Scientist: Our target is a Uma2 family endonuclease from Myxococcota, with a restriction endonuclease fold.

Target sequence: MTAATKLATYADLVALPEDVKAEVLGGELITQPSPTFGHGRVQGGLSRYLGGPFDFDDGGAGGWYIVTEVDVRFTAHDIVRPDVVGWRRQRLEGHQQRLPIDIIPDWVCEVLSPSSTKRDRLTKSQLYARHGVPHCRLVDPDARLLEAYALDGGHWKNIGVYDETAHPRIAPFEAVELPVGRLFLPETPPTPDELR

Starting minibinder, 81 residues: MLRIKVDAANYDVDEIIAQVKPSVKEVLIQINWKPGEMKLGKKALIEITARLNELGLYVGLLFDTEAREALINGRRIEKSQ

Predicted starting complex, target first:
């Protein structure tokens, strides 16, 4: 046996160069690819259409924190940075200054990429379910799909699949219609000759 | 768990639903489509999932991860062979 492989922790994330984004999954330090423009569009759209009414009270019930780029520690060896993540305010009260956040989220959303799609669907979703995250969404900017899940008895129950034409009311944010198409870039990619 | 493989270009939703016996609690749907035909895959996924959700099942989705990988690799294999 070579020298024992040390399981990574939050300290190992902090030790990385500032411009390196990573997570710890099962004690393995996993670097994240640079986000695409389409990935950023989804995150911005979710922040606008969910953050506005639920975090900022812009015509909605409020009562949430909805943020991006926050490290969440599920175990000493599982530190995840969900693309978008939410807590009901009362559950996070007094803990917002912690690095990482140790409070299990009430809602998570992963924006899929070609290099991480299977990992995001399998590894992270299983971690979230084990820890009792009540709601999870997967958004694929390439396929232009949103999948929504609610935790039921420790297992994910699909509660809807939506394309860019849909305006659903999806738990736990049923109070607003989500314009799914506004999360995505225009559908028709230009050919190289059309890019001018 | 019941795993259902669907060809996005050729499927019948009623036949798929008929595969789900009353004892089934969990279904994994795998949708396959040819390169350039993702729109058919999306339509199939949305339609089938909606019908399965009406039955109250735990639906897992595998939106062509293996077949998508294979389709991409298949085009590369065809070009390299």
């Amino acid at each position: 046996m070579t020298a024992a492989t040390k399981l990574a922790t939050y300290a190992d994330l902090v030790a990385l160069p500032e411009d390196v984004k990573a997570e710890v999954l099962g004690g393995e330090l996993i670097t994240q690819p640079s986000p695409t423009f389409g990935h950023g569009r989804v995150q911005g759209g979710l922040s606008r259409y969910l953050g506005g009414p639920f975090d900022f009270d812009d015509g909605g019930a409020g009562g949430w924190y909805i943020v991006t780029e926050v490290d969440v520690r599920f175990t000493a060896h599982d530190i995840v940075r969900p693309d978008v993540v939410g807590w009901r305010r009362q559950r996070l009260e007094g803990h917002q200054q912690r690095l990482p956040i140790d409070i299990i989220p009430d809602w998570v959303c992963e924006v899929l990429s070609p290099s991480s799609t299977k990992r995001d669907r399998l590894t992270k979703s299983q971690l979230y379910a084990r820890h009792g995250v009540p709601h999870c969404r997967l958004v694929d900017p390439d396929a232009r799909l949103l999948e929504a899940y609610a935790l039921d008895g420790g297992h994910w129950k699909n509660i809807g699949v939506y394309d860019e034409t849909a305006h659903p009311r999806i738990a736990p944010f049923e109070a607003v219609e989500l314009p799914v198409g506004r999360l995505f870039l225009p559908e028709t990619p230009p050919t190289p000759d059309e890019l001018r | 768990m019941l795993r259902i493989k669907v060809d996005a270009a050729n499927y019948d939703v009623d036949e798929i639903i008929a595969q789900v016996k009353p004892s089934v609690k969990e279904v994994l749907i795998q949708i396959n489509w040819k390169p350039g035909e993702m729109k058919l895959g999306k339509k199939a996924l949305i339609e089938i999932t909606a019908r399965l959700n009406e039955l109250g099942l735990y639906v897992g989705l595998l939106f062509d991860t293996e077949a998508r990988e294979a389709l991409i690799n298949g085009r590369r294999i065809e070009k390299s062979q």

What is the site like?

Colleague: It is mostly a surface of strands, where the target's hydrophobic L145 and V161 lie among polar residues such as E147, D152, H155 and N158. The binder meets it with its second helix and third strand. All the structures and binding outcomes here are computational estimates, with no measurement behind them.

Scientist: Each trial makes a swap in the incumbent, the best binder so far. What does E26->Q do in the second strand?

Colleague: It is predicted to be damaging. E26 only grazes the target's H155, while glutamine finds no steady partner and the pose shifts. So faint a contact explains little.

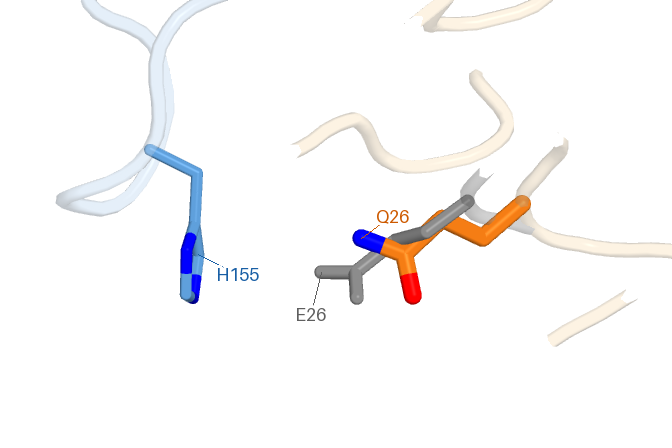
E26->Q is shown with the old side chain in gray, the new one in orange and the target's H155 in blue. In every panel, a dashed line is a polar contact in that particular model; the text goes by what most predictions agree on, which may be fewer bonds.

Scientist: And N53->M, in the second helix?

Colleague: That is predicted to be severely damaging. N53 hydrogen-bonds to the target's N158, and with methionine the binder cannot be placed reliably at all. Losing the polar amide is a plausible cause.

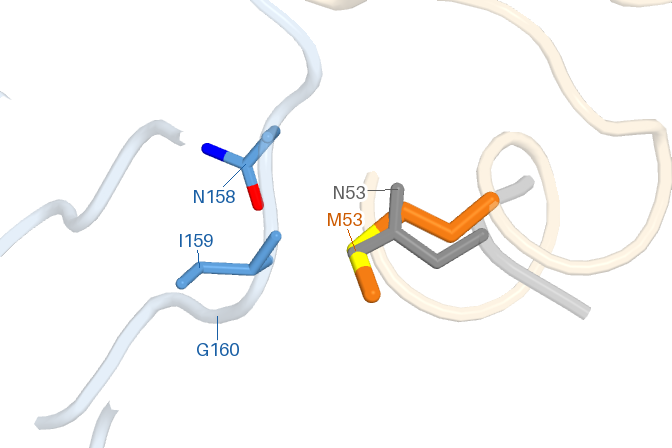
N53->M beside the target's N158, I159 and G160.

Scientist: What about Y58->R, in the third strand?

Colleague: The prediction is that it is damaging. Tyrosine hydrogen-bonds to the target's D152 and rests against D152, H155 and K157. Arginine forms a salt bridge with D152 and keeps K157, but leaves H155. The pose moves, and the binder's N53 loses its hydrogen bond. Charge pairing apparently cannot replace the ring's broad fit.

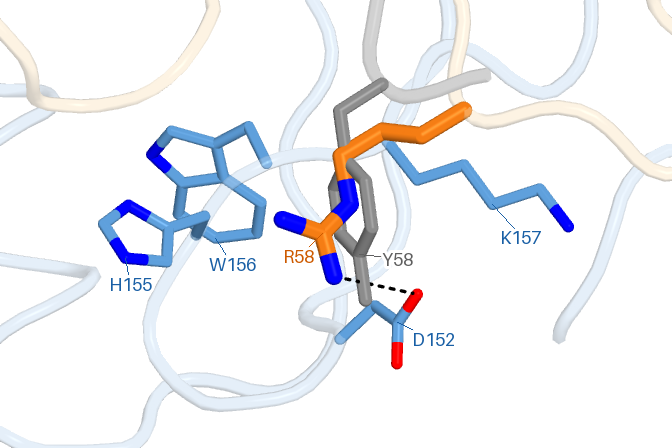
Y58->R with the target's D152, H155, W156 and K157.

Scientist: Back at position 26, how does E26->R fare?

Colleague: It too is predicted to be damaging. Arginine turns the faint touch on the target's H155 into packing and a hydrogen bond, with a shift in pose. The richer local contact doesn't account for the result, and E26 stays.

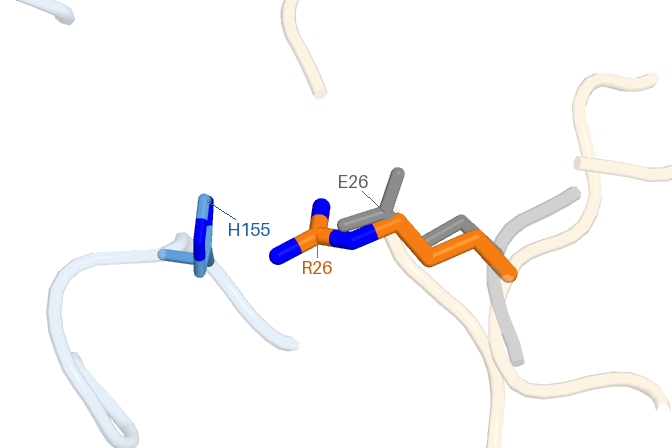
E26->R next to the target's H155.

Scientist: What happens with I46->F, in the second helix?

Colleague: It is predicted to be tolerated, with no real change. Isoleucine lies against the target's V161 and D163, and phenylalanine also reaches L145 and Y162. But the binder shifts, separating its K42 from the target's A143 side chain and breaking its N53 hydrogen bond. Gains and losses may cancel, and the starting design remains the incumbent.

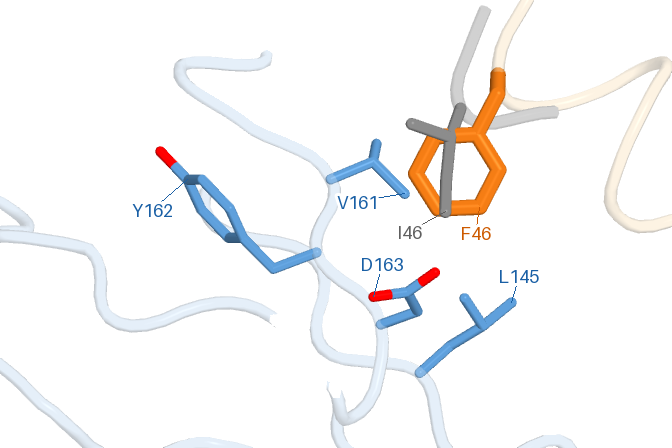
I46->F among the target's L145, V161, Y162 and D163.

Scientist: And S80->K, in the loop near the binder's end?

Colleague: This swap is predicted to be advantageous, and it gives a new incumbent. Neither serine nor lysine contacts the target steadily, so the effect seems indirect. In the altered pose, the binder's G56 backbone hydrogen-bonds to the target's K157, while its F63 and L71 meet the target's E147 and L122, respectively.

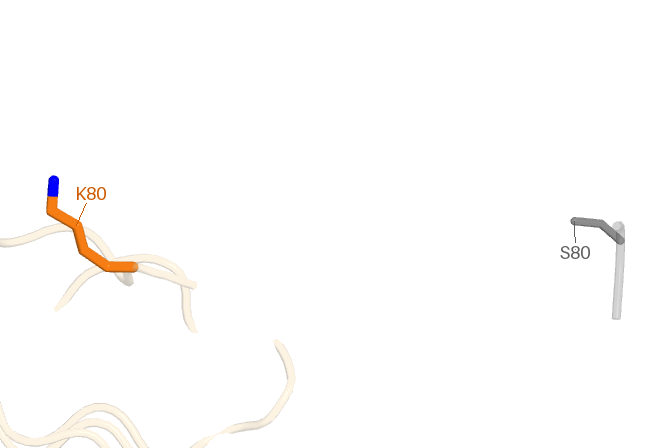
S80->K, with the old binder laid onto the new pose.

Scientist: With K80 in place, what does K42->I do in the second helix?

Colleague: It comes out as damaging in the prediction. Lysine hydrogen-bonds to the backbone of the target's A143, lies against A143 and L145, and forms a salt bridge with E164. Isoleucine keeps only the A143 packing. The binder's K39 picks up salt bridges to the target's E164 and E187, but also nears the like-charged R144. Lysine's reach and charged tip both seem useful at position 42.

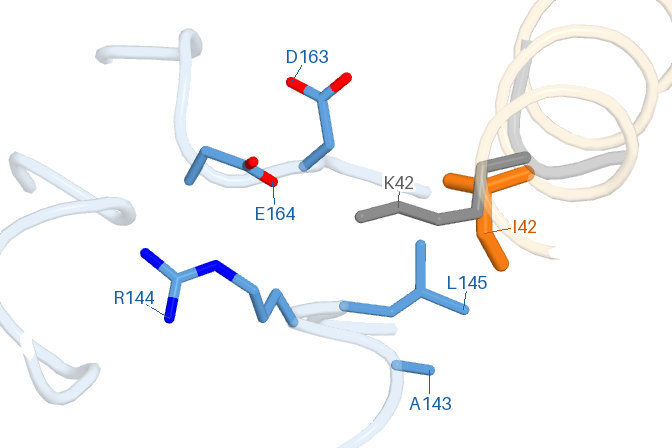
K42->I with the target's A143, R144, L145, D163 and E164.

Scientist: How about E69->N, in the fourth strand?

Colleague: It is predicted to be strongly advantageous, so the incumbent now carries E69->N/S80->K. Glutamate touches the target's L122, whereas asparagine has no steady contact. Elsewhere the binder's Y58, L62 and F63 gain packing against the target's H155, K118 and A143, respectively, while its K42, L45 and G56 each give up a contact. Removing a charge from beside a leucine may help, as may the reseated third strand.

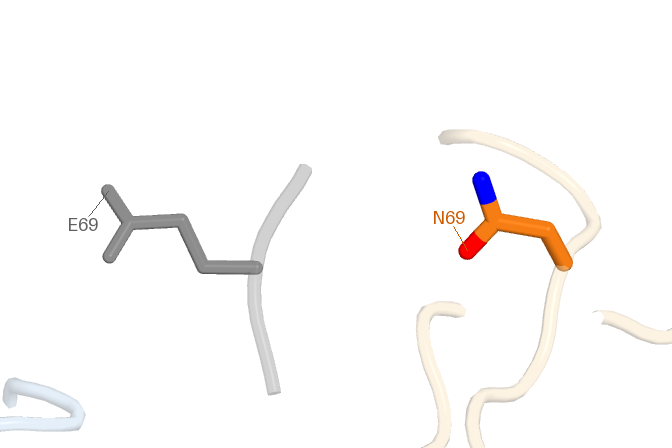
E69->N, with the earlier binder superimposed on the new pose.

Scientist: What comes of T65->K, in the loop after the third strand?

Colleague: It is predicted to be tolerated, leaving the incumbent in place. Threonine's packing against the target's A143 gives way to a salt bridge with D142, seemingly an even trade.

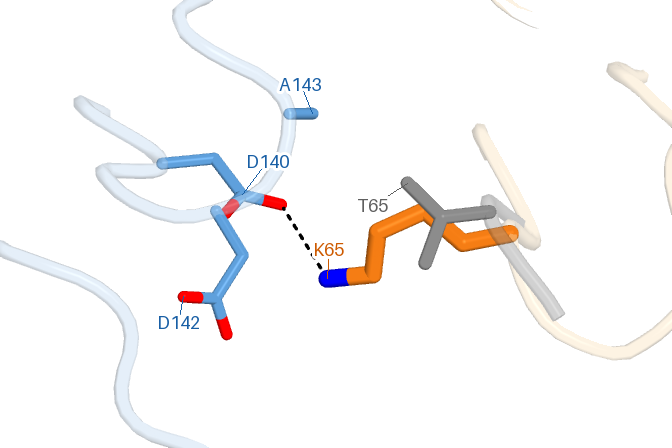
T65->K near the target's D140, D142 and A143.

Scientist: And the opposite charge, T65->E?

Colleague: Also tolerated, with essentially no predicted change. Glutamate leaves the target's A143 and just brushes D142. Since both charges fare alike, this position probably contributes little, and T65 stays.

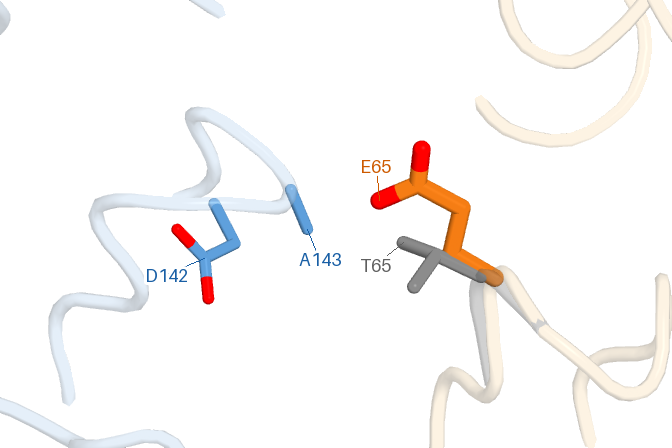
T65->E near the target's D142 and A143.

Scientist: What does K39->Y do in the second helix?

Colleague: The swap is predicted to be severely damaging. K39 only skims the target's E187, and tyrosine has no lasting contact. The pose shifts, pulling the binder's L62 off the target's K118 and its F63 off the target's A143 and L145. Those losses may be the cost, though the local contacts don't show why they occur.

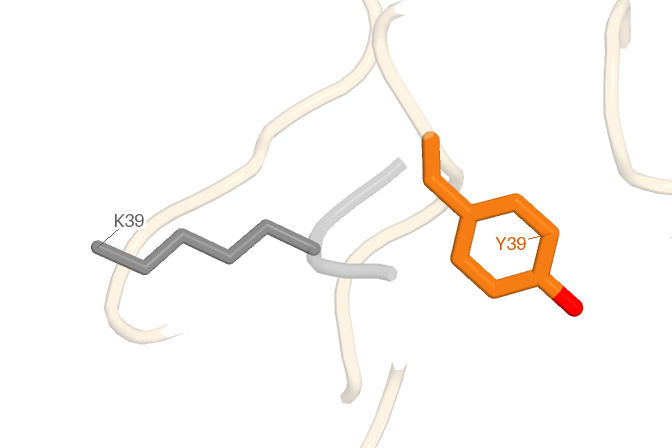
K39->Y, with the old binder overlaid on the new pose.

Scientist: In the third strand, how does L61->W fare?

Colleague: It is predicted to be very damaging. Tryptophan lies against the target's E147 and V161 just as leucine does, but the binder moves. Despite new contacts elsewhere, its L62 loses the target's K118, and its F63 and T65 lose the target's A143. The bulky ring may lever that stretch away.

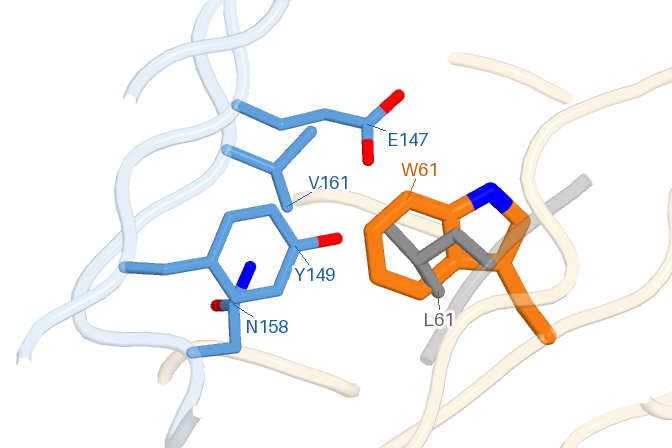
L61->W with the target's E147, Y149, N158 and V161.

Scientist: And L61->V?

Colleague: Heavily damaging as well, by the prediction. Valine no longer reaches the target's V161 and scarcely meets E147 and Y149. The binder also loses its L62 contact and the salt bridge from its K79 to the target's D152. Valine looks too short for this space.

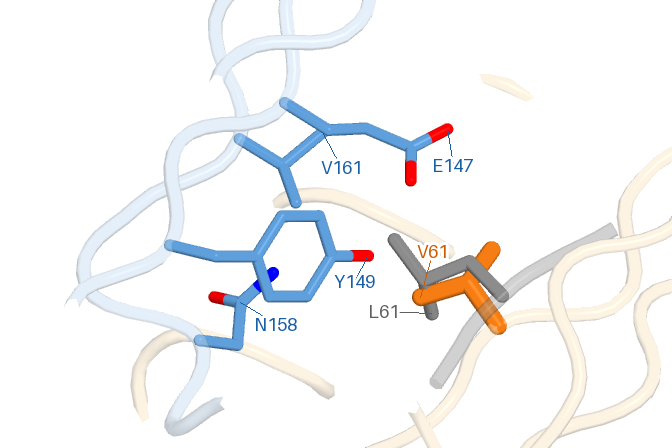
L61->V with the target's E147, Y149, N158 and V161.

Scientist: Returning to the second helix, what about N53->K?

Colleague: That is predicted to be severely damaging. In the incumbent, N53 nestles against the target's N158 and hydrogen-bonds to both its backbone and its side chain. Lysine retains only the side-chain bond, and the binder's L62 contact goes. Together with the methionine trial, this suggests that a short amide, able to donate and accept hydrogen bonds, fits where longer side chains don't.

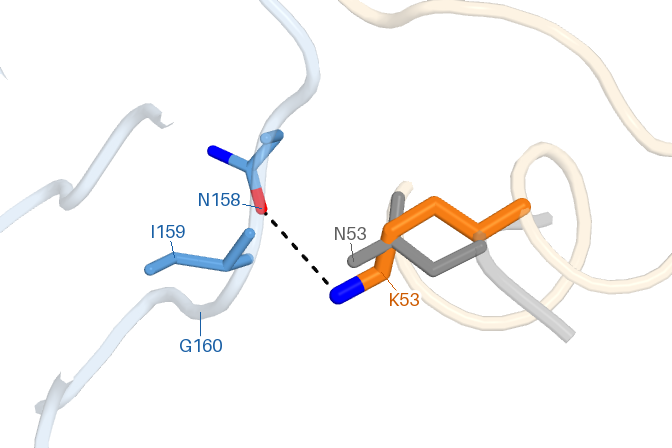
N53->K beside the target's N158, I159 and G160.

Scientist: What is the effect of I77->S, in the binder's terminal loop?

Colleague: It is predicted to be strongly damaging. Isoleucine leans on the target's H155, while small, polar serine holds no steady contact. The pose changes, and although some contacts form, the binder's T65 packing and K79 salt bridge disappear. Hydrophobic bulk here may anchor the loop.

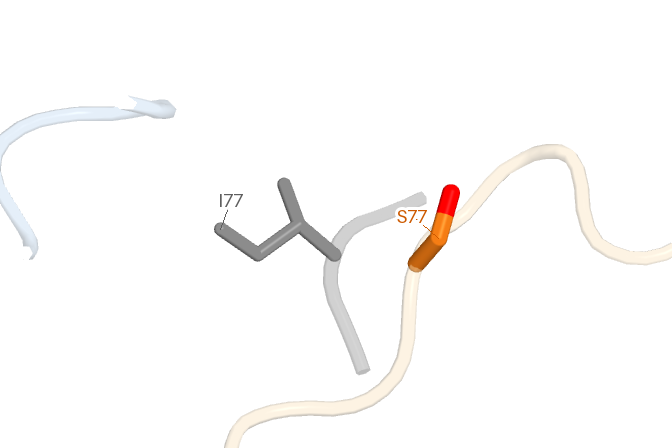
I77->S, with the previous binder laid over the new pose.

Scientist: How does L61->K do in the third strand?

Colleague: It is predicted to be damaging. Lysine stays against the target's E147 and adds a salt bridge to it, but gives up leucine's contact with V161. The ion pair may not repay the cost of taking a charged group away from water.

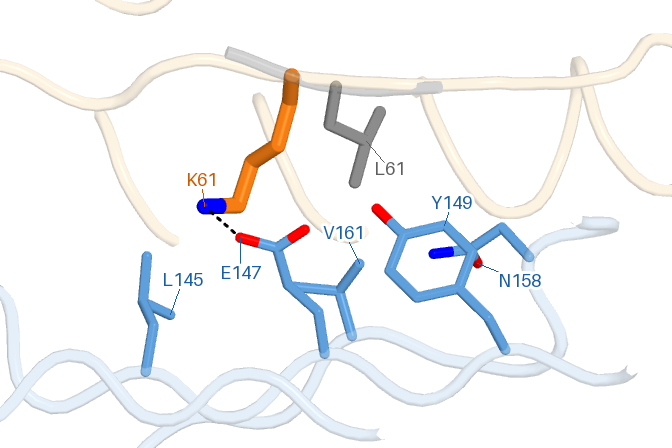
L61->K among the target's L145, E147, Y149, N158 and V161.

Scientist: And L61->H?

Colleague: Histidine is predicted to be tolerated, about level with the incumbent, which keeps leucine. It also leaves the target's V161, but stays against E147 and hydrogen-bonds to E147 and Y149. The binder's G56 and L57 backbones gain hydrogen bonds to the target's K157. A side chain of about leucine's size can apparently trade some packing for polar bonds.

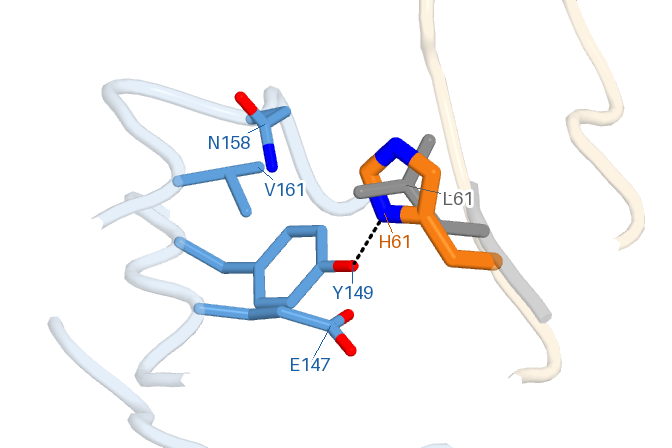
L61->H with the target's E147, Y149, N158 and V161.

Scientist: Which design is best overall?

Colleague: The one carrying E69->N/S80->K. The pair is predicted to be strongly advantageous over the start, with a confidently modelled interface, although neither new side chain steadily touches the target.

Final sequence: MLRIKVDAANYDVDEIIAQVKPSVKEVLIQINWKPGEMKLGKKALIEITARLNELGLYVGLLFDTEARNALINGRRIEKKQ

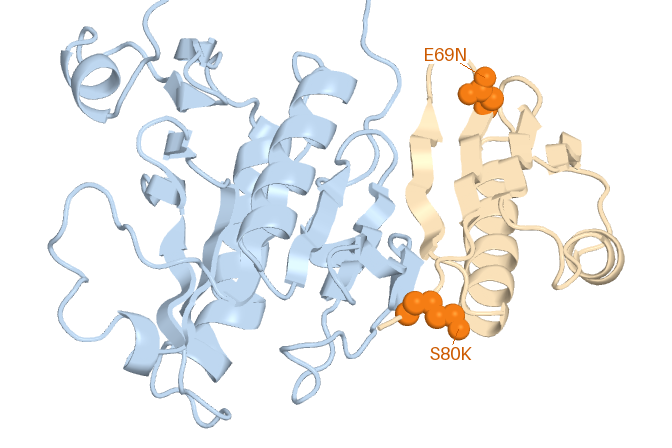
The whole final complex, with the target in pale blue, the binder in pale orange and the side chains that differ from the start as orange spheres.

Scientist: So what does this target want from a binder?

Colleague: On the binder's second helix, the predictions favor lysine at 42 for the target's E164 and A143 backbone, and asparagine at 53 for the target's N158. Between them, I46 and T49 cover the target's V161, with room for phenylalanine at 46.

On the third strand, they favor tyrosine at 58 against the target's D152, H155 and K157, and a medium-sized leucine or histidine at 61 against its E147. The binder's L62 meets the target's K118, and its F63 covers the target's A143 and L145, though neither position is tested by a swap. In the terminal loop, hydrophobic I77 is favored against the target's H155, and the binder's K79 pairs with the target's D152.

Around that core, the predictions favor keeping the binder's E26, K39, N69 and K80, while position 65 accepts either charge. They disfavor long replacements at 53, isoleucine at 42, serine at 77, and very bulky or short side chains at 61. They also argue against giving up packing at 58 or 61 for the sake of a salt bridge.